Side-chain preferences of a nanobody against a Paenibacillus immunity protein

The target is a self-protective colicin-like immunity protein from Paenibacillus, or possibly one domain of it. Its site combines helices and loops, presenting hydrophobic side chains alongside aspartates, hydroxyl groups and exposed backbone.

Target sequence: MDWNFDTPENIQEFIVHLVNELEGIGETDLLRELKDWRDTFFTTSTEYFGELLVITKQLLNNKPKLSRTDIKNLKRLMLTLEDVLRG

Starting nanobody: QVQLQESGGGLVQAGGSLRLSCAASGSTSNIFATGWYRQAPGKQRELLASILSDGRTKYADSVKDRFTISRDNAKNTVYLQINSLKPEDTAVYYCNSLPLVLGRGNPDYWGQGTQVTVSS

Here is the predicted structure of the unmutated complex.
Amino acid sequence: MDWNFDTPENIQEFIVHLVNELEGIGETDLLRELKDWRDTFFTTSTEYFGELLVITKQLLNNKPKLSRTDIKNLKRLMLTLEDVLRG
Amino acid sequence: QVQLQESGGGLVQAGGSLRLSCAASGSTSNIFATGWYRQAPGKQRELLASILSDGRTKYADSVKDRFTISRDNAKNTVYLQINSLKPEDTAVYYCNSLPLVLGRGNPDYWGQGTQVTVSS
């Protein structure tokens, strides 16, 4: 399933999905960071998207046991976040 | 496209209360979330509370027992009720809004701020 990242609401829905998948595979460090991001509702673009971009890159670098589809969508999220932050 | 204006600040004695208002104008149907921040001189700006378009609210632990965020959609205004004020609550209070549809280049909006001064 290709996630639509055109809105902050759709991004949050994907993050909820990702949290559930990470819980299921026993990932703890990045899960905690992702939950903290989810539970802190920054409204500034640099904090909201910048912090999520850091976590997204870490997830992709740590080669998690996520599905091929989730990895594809995580890469798509990374590109979306980089585009939103480009000044 | 969206302009935010804070009001309701002022001088108040410790233990008192204020209601801050964040009035939005322009393309107000394009707001996903609004947050209240404060910054005292020489300190980092801190997030106090936020409210999403679907009504969900979040609070910083430091203020969750004293501050309440709310919204009046008919007036396009977000409020922050600040109770049991202490001298350490003295700061400029700002509102900030993130849009519903994302654009390039840091799409959020700031107000100009309203001063809250709490005397002992």

All structures and effects on binding described here come from computation, not experiment. Numbering runs sequentially along each chain and follows no antibody scheme, and residues belong to the nanobody unless identified as the target's. Each variant is made from, and compared with, the working design, meaning the best so far.

The first variant has lysine in place of Leu98, proline in place of Val101 and lysine in place of Arg104, all in CDR3. Leu98 rests on target Pro8, Thr43, Tyr48 and Phe49, Val101 grazes target Asp6, and Arg104 forms a salt bridge with target Asp83. Predicted binding is far weaker. No reliable pose emerges; burying a charge at 98 is one possible cause.

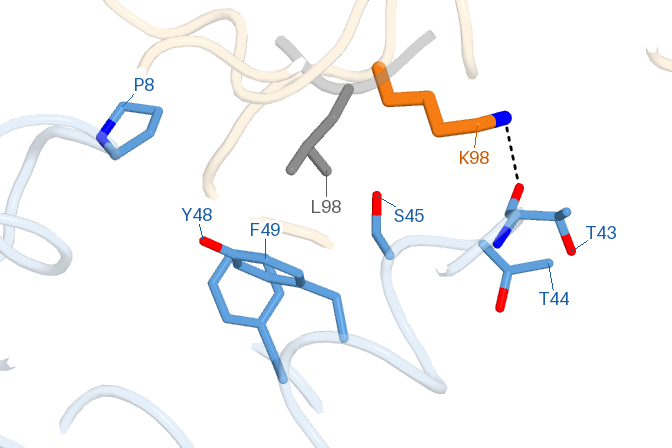
Lysine in place of Leu98 near target Pro8, Tyr48 and Phe49, with the old side chain gray, the new one orange and target residues blue. Each close-up shows one of several predicted models, with close polar atoms joined by dashes; the discussion ignores those that don't recur across predictions.

Next come tryptophan in place of Leu52, threonine in place of Arg56 and glutamine in place of Asn96. In CDR2, Leu52 lies against target Phe41, which Arg56 brushes, while Asn96 in CDR3 hydrogen-bonds to target Thr43. The computed effect is a large loss of binding. The pose is uncertain, though the larger residues may crowd this target loop.

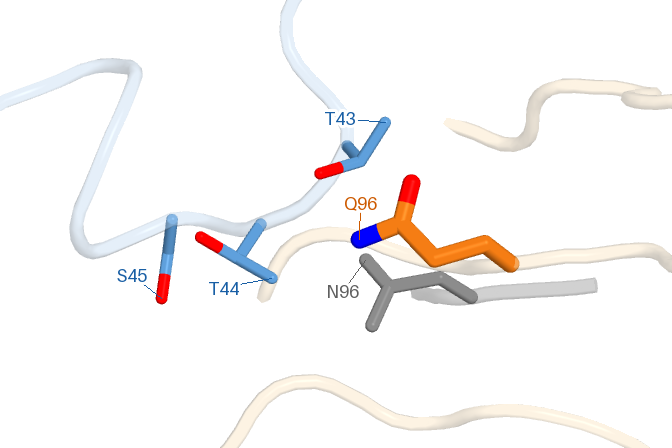
Glutamine in place of Asn96, beside target Thr43, Thr44 and Ser45.

Another variant puts lysine in place of Arg56, arginine in place of Lys58 and glutamine in place of Leu98. Lys58 in CDR2 leans on target Phe41, which Arg56 only skims, and Leu98 meets target Tyr48 and Phe49. The modelled complex is much weaker and has no dependable geometry. Lost hydrophobic contact at 98 may contribute.

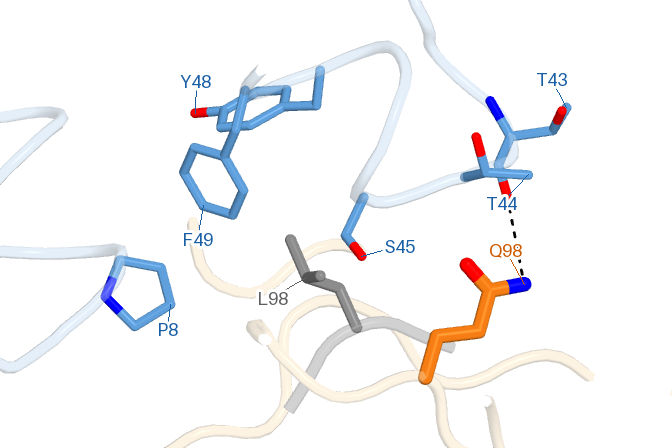
Glutamine in place of Leu98, near target Pro8, Tyr48 and Phe49.

Serine in place of Thr34 accompanies threonine in place of Ser50. Thr34 in CDR1 grazes target Thr43, and Ser50 in CDR2 hydrogen-bonds to the backbone of target Phe41. The upshot is that predicted binding deteriorates. Ser34 keeps the light contact, while Thr50 keeps the bond and adds packing against both target residues, so the contacts do not explain the loss.

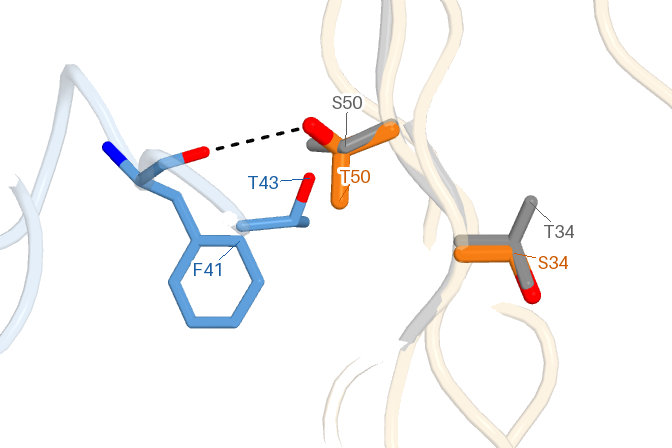
Threonine in place of Ser50 and serine in place of Thr34, with target Phe41 and Thr43.

Tryptophan in place of Phe32 is paired with lysine in place of Leu102. Phe32 in CDR1 contacts target Pro8, Glu9 and Gln12, and Leu102 in CDR3 sits among target Asp6, Thr7, Pro8, Phe49 and Val84. Expected affinity falls sharply. With no credible pose, either added bulk or buried charge could be responsible.

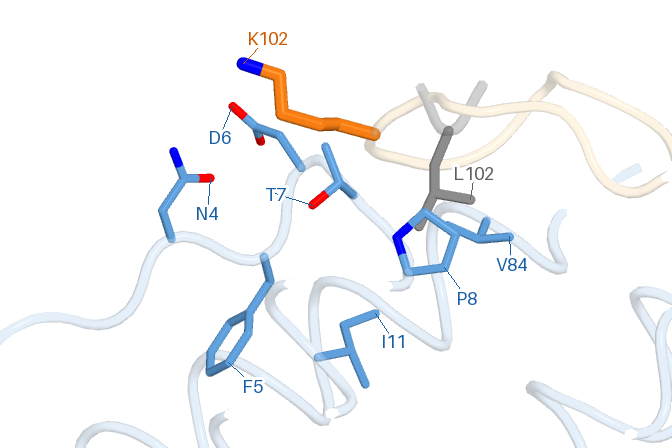
Lysine in place of Leu102, overlaid on the earlier pose near target Asp6, Pro8 and Val84.

Lysine in place of Arg104 and glutamate in place of Asp108 both preserve charge. Arg104 pairs with target Asp83, while Asp108 in CDR3 contacts target Thr44 and hydrogen-bonds to target Ser45. The edits are predicted to disfavor complex formation strongly. No pose is well defined; perhaps glutamate is too long for the bonds that aspartate makes.

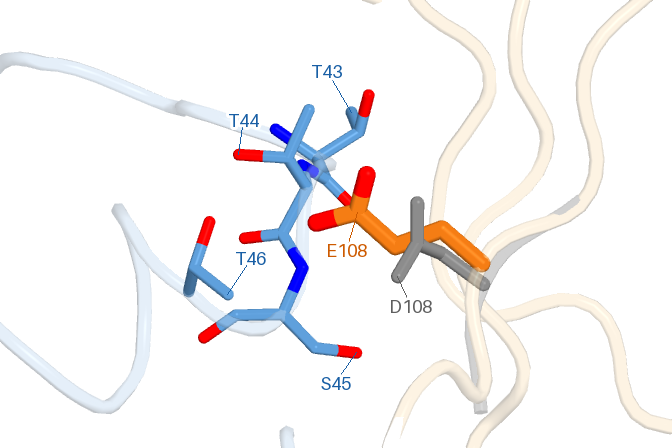
Glutamate in place of Asp108, overlaid on the earlier pose near target Thr44 and Ser45.

Alanine in place of Leu98 comes with lysine in place of Asn106. Leu98 covers target Tyr48 and Phe49, and Asn106 in CDR3 touches target Ser45 and shares a backbone hydrogen bond with target Val84. This variant is expected to bind far more weakly. Its placement is unresolved, but alanine may leave a gap over the aromatic rings.

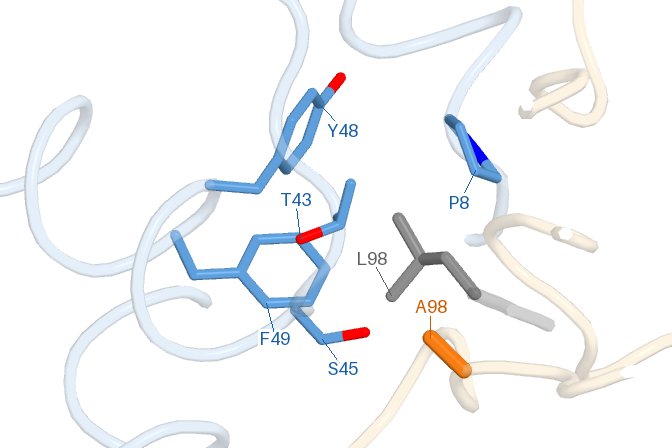
Alanine in place of Leu98, near target Pro8, Tyr48 and Phe49.

Aspartate in place of Ala33 and tyrosine in place of Lys58 alter a faint CDR1 contact with target Thr43 and the packing against target Phe41, respectively. Together they reduce predicted binding. No trustworthy pose is available to show why.

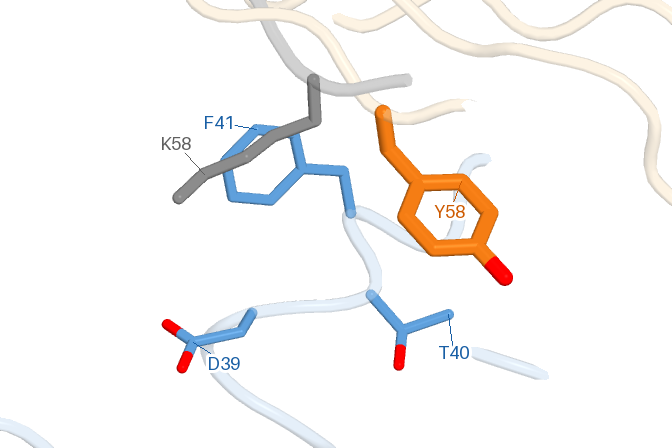
Tyrosine in place of Lys58, beside target Asp39, Thr40 and Phe41.

Asparagine in place of Leu102 is tested alone, at a side chain lying against target Pro8, Phe49 and Val84. The modelled complex becomes much weaker and lacks a settled pose. The single edit suggests that this target patch needs hydrophobic cover, which Leu102 supplies in this design.

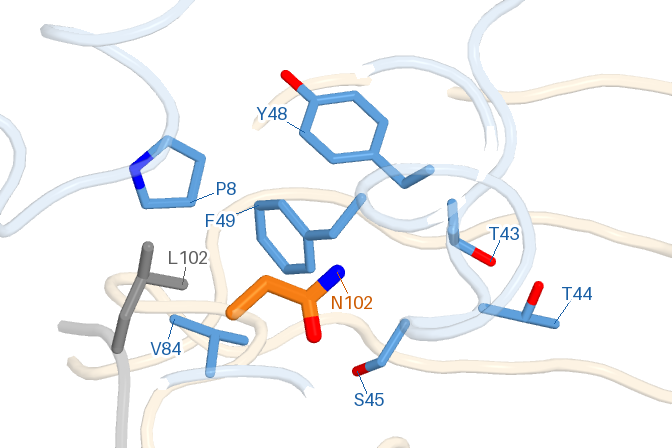
Asparagine in place of Leu102, overlaid on the earlier pose near target Pro8, Phe49 and Val84.

Arginine in place of Leu102 and glycine in place of Arg104 change the residue on that patch and the partner of target Asp83. The result is a steep decline in predicted binding. The pose is again doubtful, plausibly because the patch loses its hydrophobic partner. The starting sequence remains the working design.

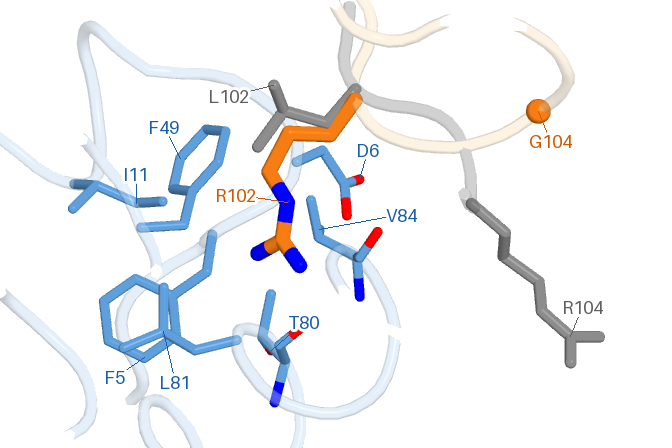
Arginine in place of Leu102 and glycine in place of Arg104, overlaid on the earlier pose near target Asp6, Phe49 and Val84.

The next variant has threonine in place of Ser53, methionine in place of Leu100 and glycine in place of Asn106. Ser53 in CDR2 has no steady contact, Leu100 in CDR3 skims target Asp6, Thr7 and Pro8, and Asn106 meets target Ser45 and Val84. Predicted affinity improves, and this becomes the working design. The pose shifts: Met100 settles against target Asp6, Thr7, Pro8, Ile11, Phe49 and Val84, largely taking over from Leu102, and Phe32 gains target Ser45, Tyr48 and Phe49. Thr53 brushes target Gln12, and Gly106 makes no lasting contact. Flexible methionine may fit the patch well, although the credit cannot be divided among the edits.

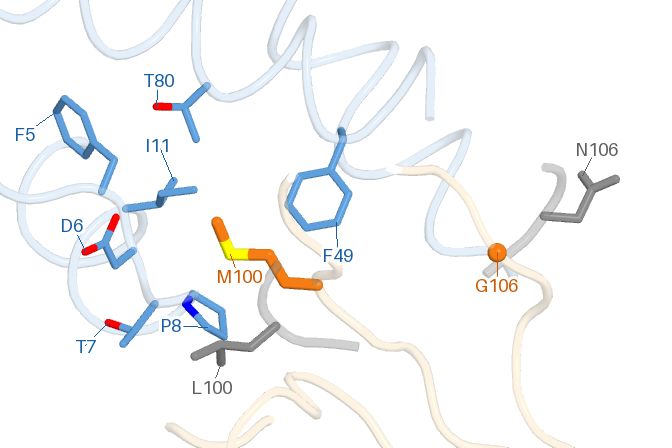
Methionine in place of Leu100 and glycine in place of Asn106, with the old binder overlaid on the new pose near target Pro8, Ile11 and Phe49.

Tyrosine in place of Phe32 adds a hydroxyl to the ring now lying among target Pro8, Ser45, Tyr48 and Phe49. The edit is computed to disfavor complex formation heavily. No reliable pose results, and the likely inference is that this niche cannot accommodate the extra polar group.

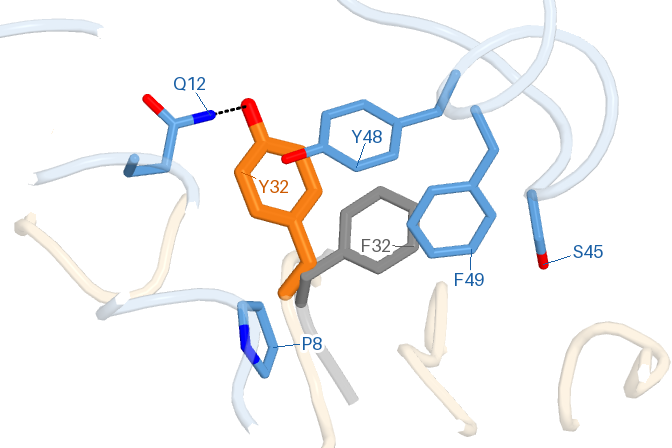
Tyrosine in place of Phe32, among target Pro8, Ser45, Tyr48 and Phe49.

Glutamine in place of Phe32, in the same niche, is combined with tryptophan in place of Ser50, which now rests on target Phe41. The variant is predicted to bind far less well. Its geometry is uncertain; loss of the ring and crowding at 50 are both plausible causes.

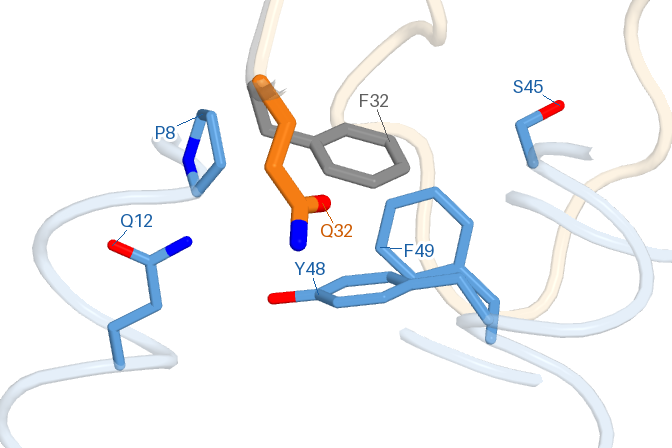
Glutamine in place of Phe32, overlaid on the earlier pose near target Pro8, Tyr48 and Phe49.

Arginine in place of Leu102 is now tried alone, with the leucine lying only against target Asp6. The edit improves predicted binding and is kept. Arg102 forms a salt bridge with target Asp6 and hydrogen-bonds to target Thr80 and the backbone of target Phe5, while Gly103 gains a backbone bond to target Asp83. With Met100 covering the hydrophobic patch, position 102 seems free to serve the polar rim, which would explain why arginine fares differently here.

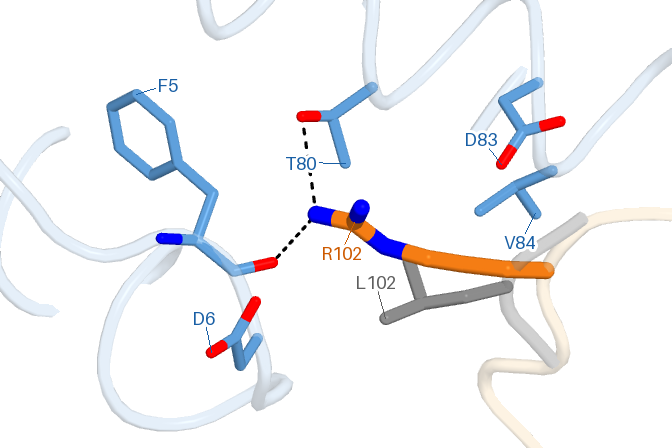
Arginine in place of Leu102, with target Phe5, Asp6, Thr80 and Asp83.

Proline in place of Lys58, lysine in place of Arg102 and alanine in place of Gly105 follow. Lys58 contacts target Phe41, Arg102 holds the rim, and Gly105 in CDR3 grazes target Gly87. Overall, computed binding deteriorates greatly. Pro58 still meets target Phe41 and Ala105 brushes target Arg86 and Gly87, but Lys102 keeps only the salt bridge, and Arg56 loses its own with target Asp39. Lysine may lack arginine's spread of hydrogen-bond donors, and proline may distort CDR2.

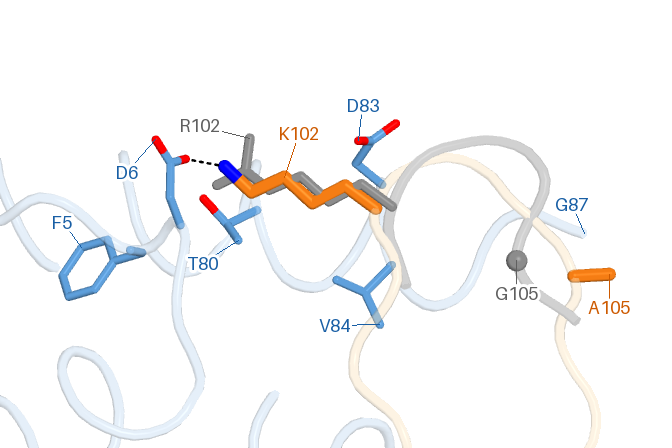
Lysine in place of Arg102 and alanine in place of Gly105, with target Phe5, Asp6, Thr80 and Gly87.

Asparagine in place of Pro99 and serine in place of Arg104 alter lightly engaged CDR3 residues, the first near target Ser45 and Phe49, the second now near target Gly87. Expected affinity rises, and both edits join the working design. New hydrogen bonds run from the backbone of Asn99 to target Ser45, of Ser104 to target Val84, and of Gly105 to target Thr46 and Val84. The gain may therefore reflect a better-seated loop more than the side chains themselves.

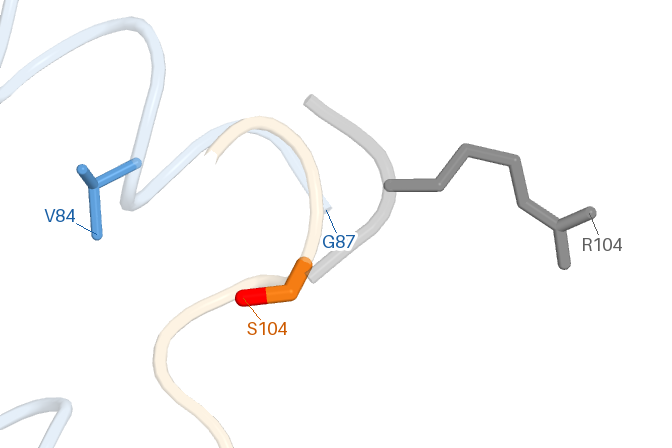
Serine in place of Arg104, beside target Val84 and Gly87.

Serine in place of Asn30, valine in place of Phe32 and glycine in place of Leu98 all shorten side chains. Asn30 in CDR1 skims target Pro8, Phe32 fills its aromatic niche, and Leu98 now lies on target Thr43 and Thr44. The modelled complex is far weaker, with no convincing pose, probably because too much packing is removed.

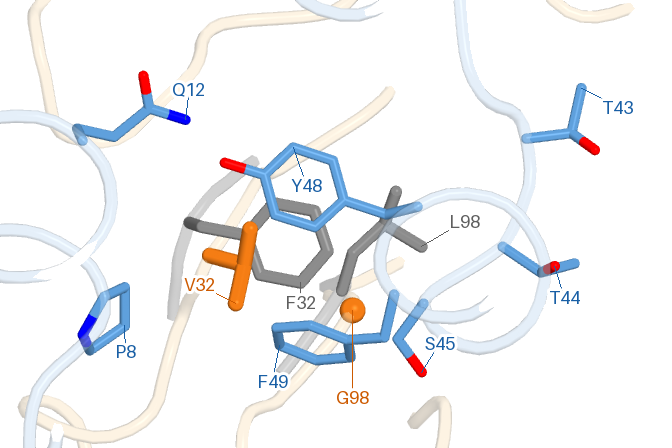
Valine in place of Phe32 and glycine in place of Leu98, near target Thr43, Thr44, Tyr48 and Phe49.

Leucine in place of Arg56 changes a residue that pairs with target Asp39 and hydrogen-bonds to the backbone of target Arg38. This is predicted to disfavor complex formation. Leu56 merely grazes target Arg38, and Leu52 leaves target Phe41. New bonds from Lys58 to the target backbone apparently cannot make up for the lost contacts.

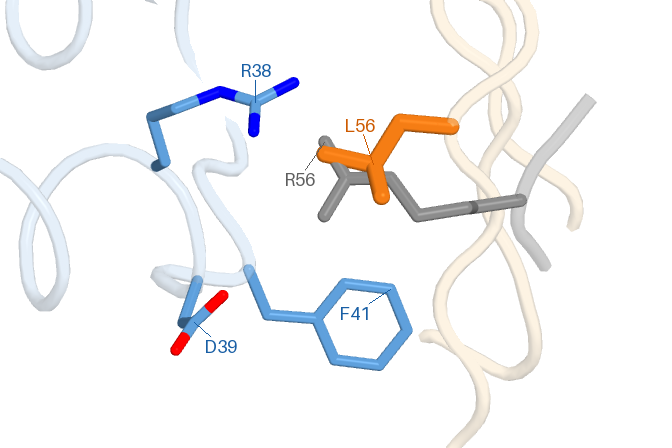
Leucine in place of Arg56, with target Arg38, Asp39 and Phe41.

Isoleucine in place of Val101, isoleucine in place of Gly105 and tyrosine in place of Gly106 add bulk to CDR3. Val101 and Gly106 both brush target Val84, while the Gly105 backbone bonds to target Thr46 and Val84. Predicted binding is about on par with the working design, which is retained. Ile101 stays peripheral, Tyr106 finds no steady partner, and Ile105 rests on target Gly87. New packing may offset the backbone bonds lost at 104, 105 and 107.

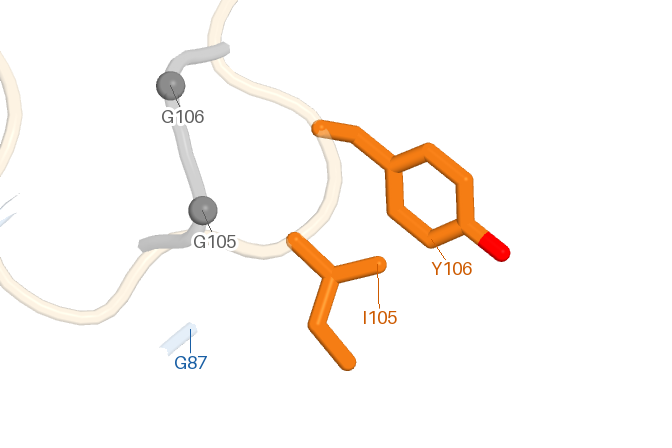
Isoleucine in place of Gly105 and tyrosine in place of Gly106, with the old binder overlaid on the new pose near target Gly87.

The best design overall carries Thr53, Asn99, Met100, Arg102, Ser104 and Gly106. Its interface is confidently modelled, and its predicted binding is far better than that of the starting nanobody.

Final sequence: QVQLQESGGGLVQAGGSLRLSCAASGSTSNIFATGWYRQAPGKQRELLASILTDGRTKYADSVKDRFTISRDNAKNTVYLQINSLKPEDTAVYYCNSLNMVRGSGGPDYWGQGTQVTVSS

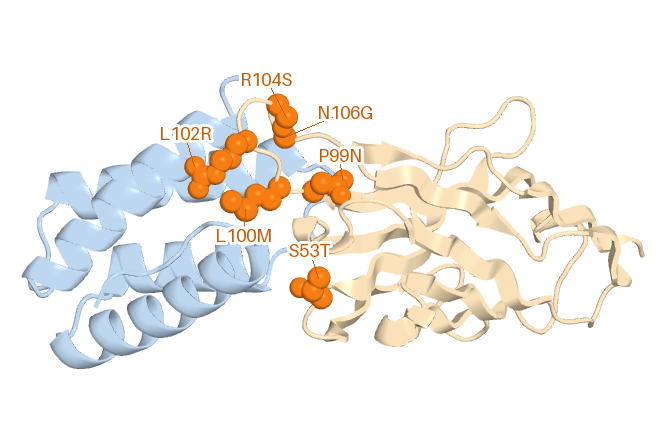
The whole final complex, with the target pale blue, the binder pale orange and side chains that differ from the start as orange spheres.

The predictions favor a hydrophobic center, with methionine at 100 over target Pro8, Ile11, Phe49 and Val84, phenylalanine at 32 against target Tyr48 and Phe49, and probably leucine at 98 on target Thr43 and Thr44. At the acidic edges they favor arginine, at 56 for target Asp39 and at 102 for target Asp6 and Asp83, the latter apparently only once another residue covers the hydrophobic patch. Combined edits give less direct support for keeping Ser50, Leu52 and Lys58 around target Phe41, Asp108 at target Ser45, and a CDR3 with Asn99 and Ser104 whose backbone bonds to target Ser45 and Val84. Positions 101, 105 and 106 appear to tolerate bulk. The changes to avoid are those that bring polar groups into the hydrophobic center, shrink its side chains, or remove the arginines that flank it.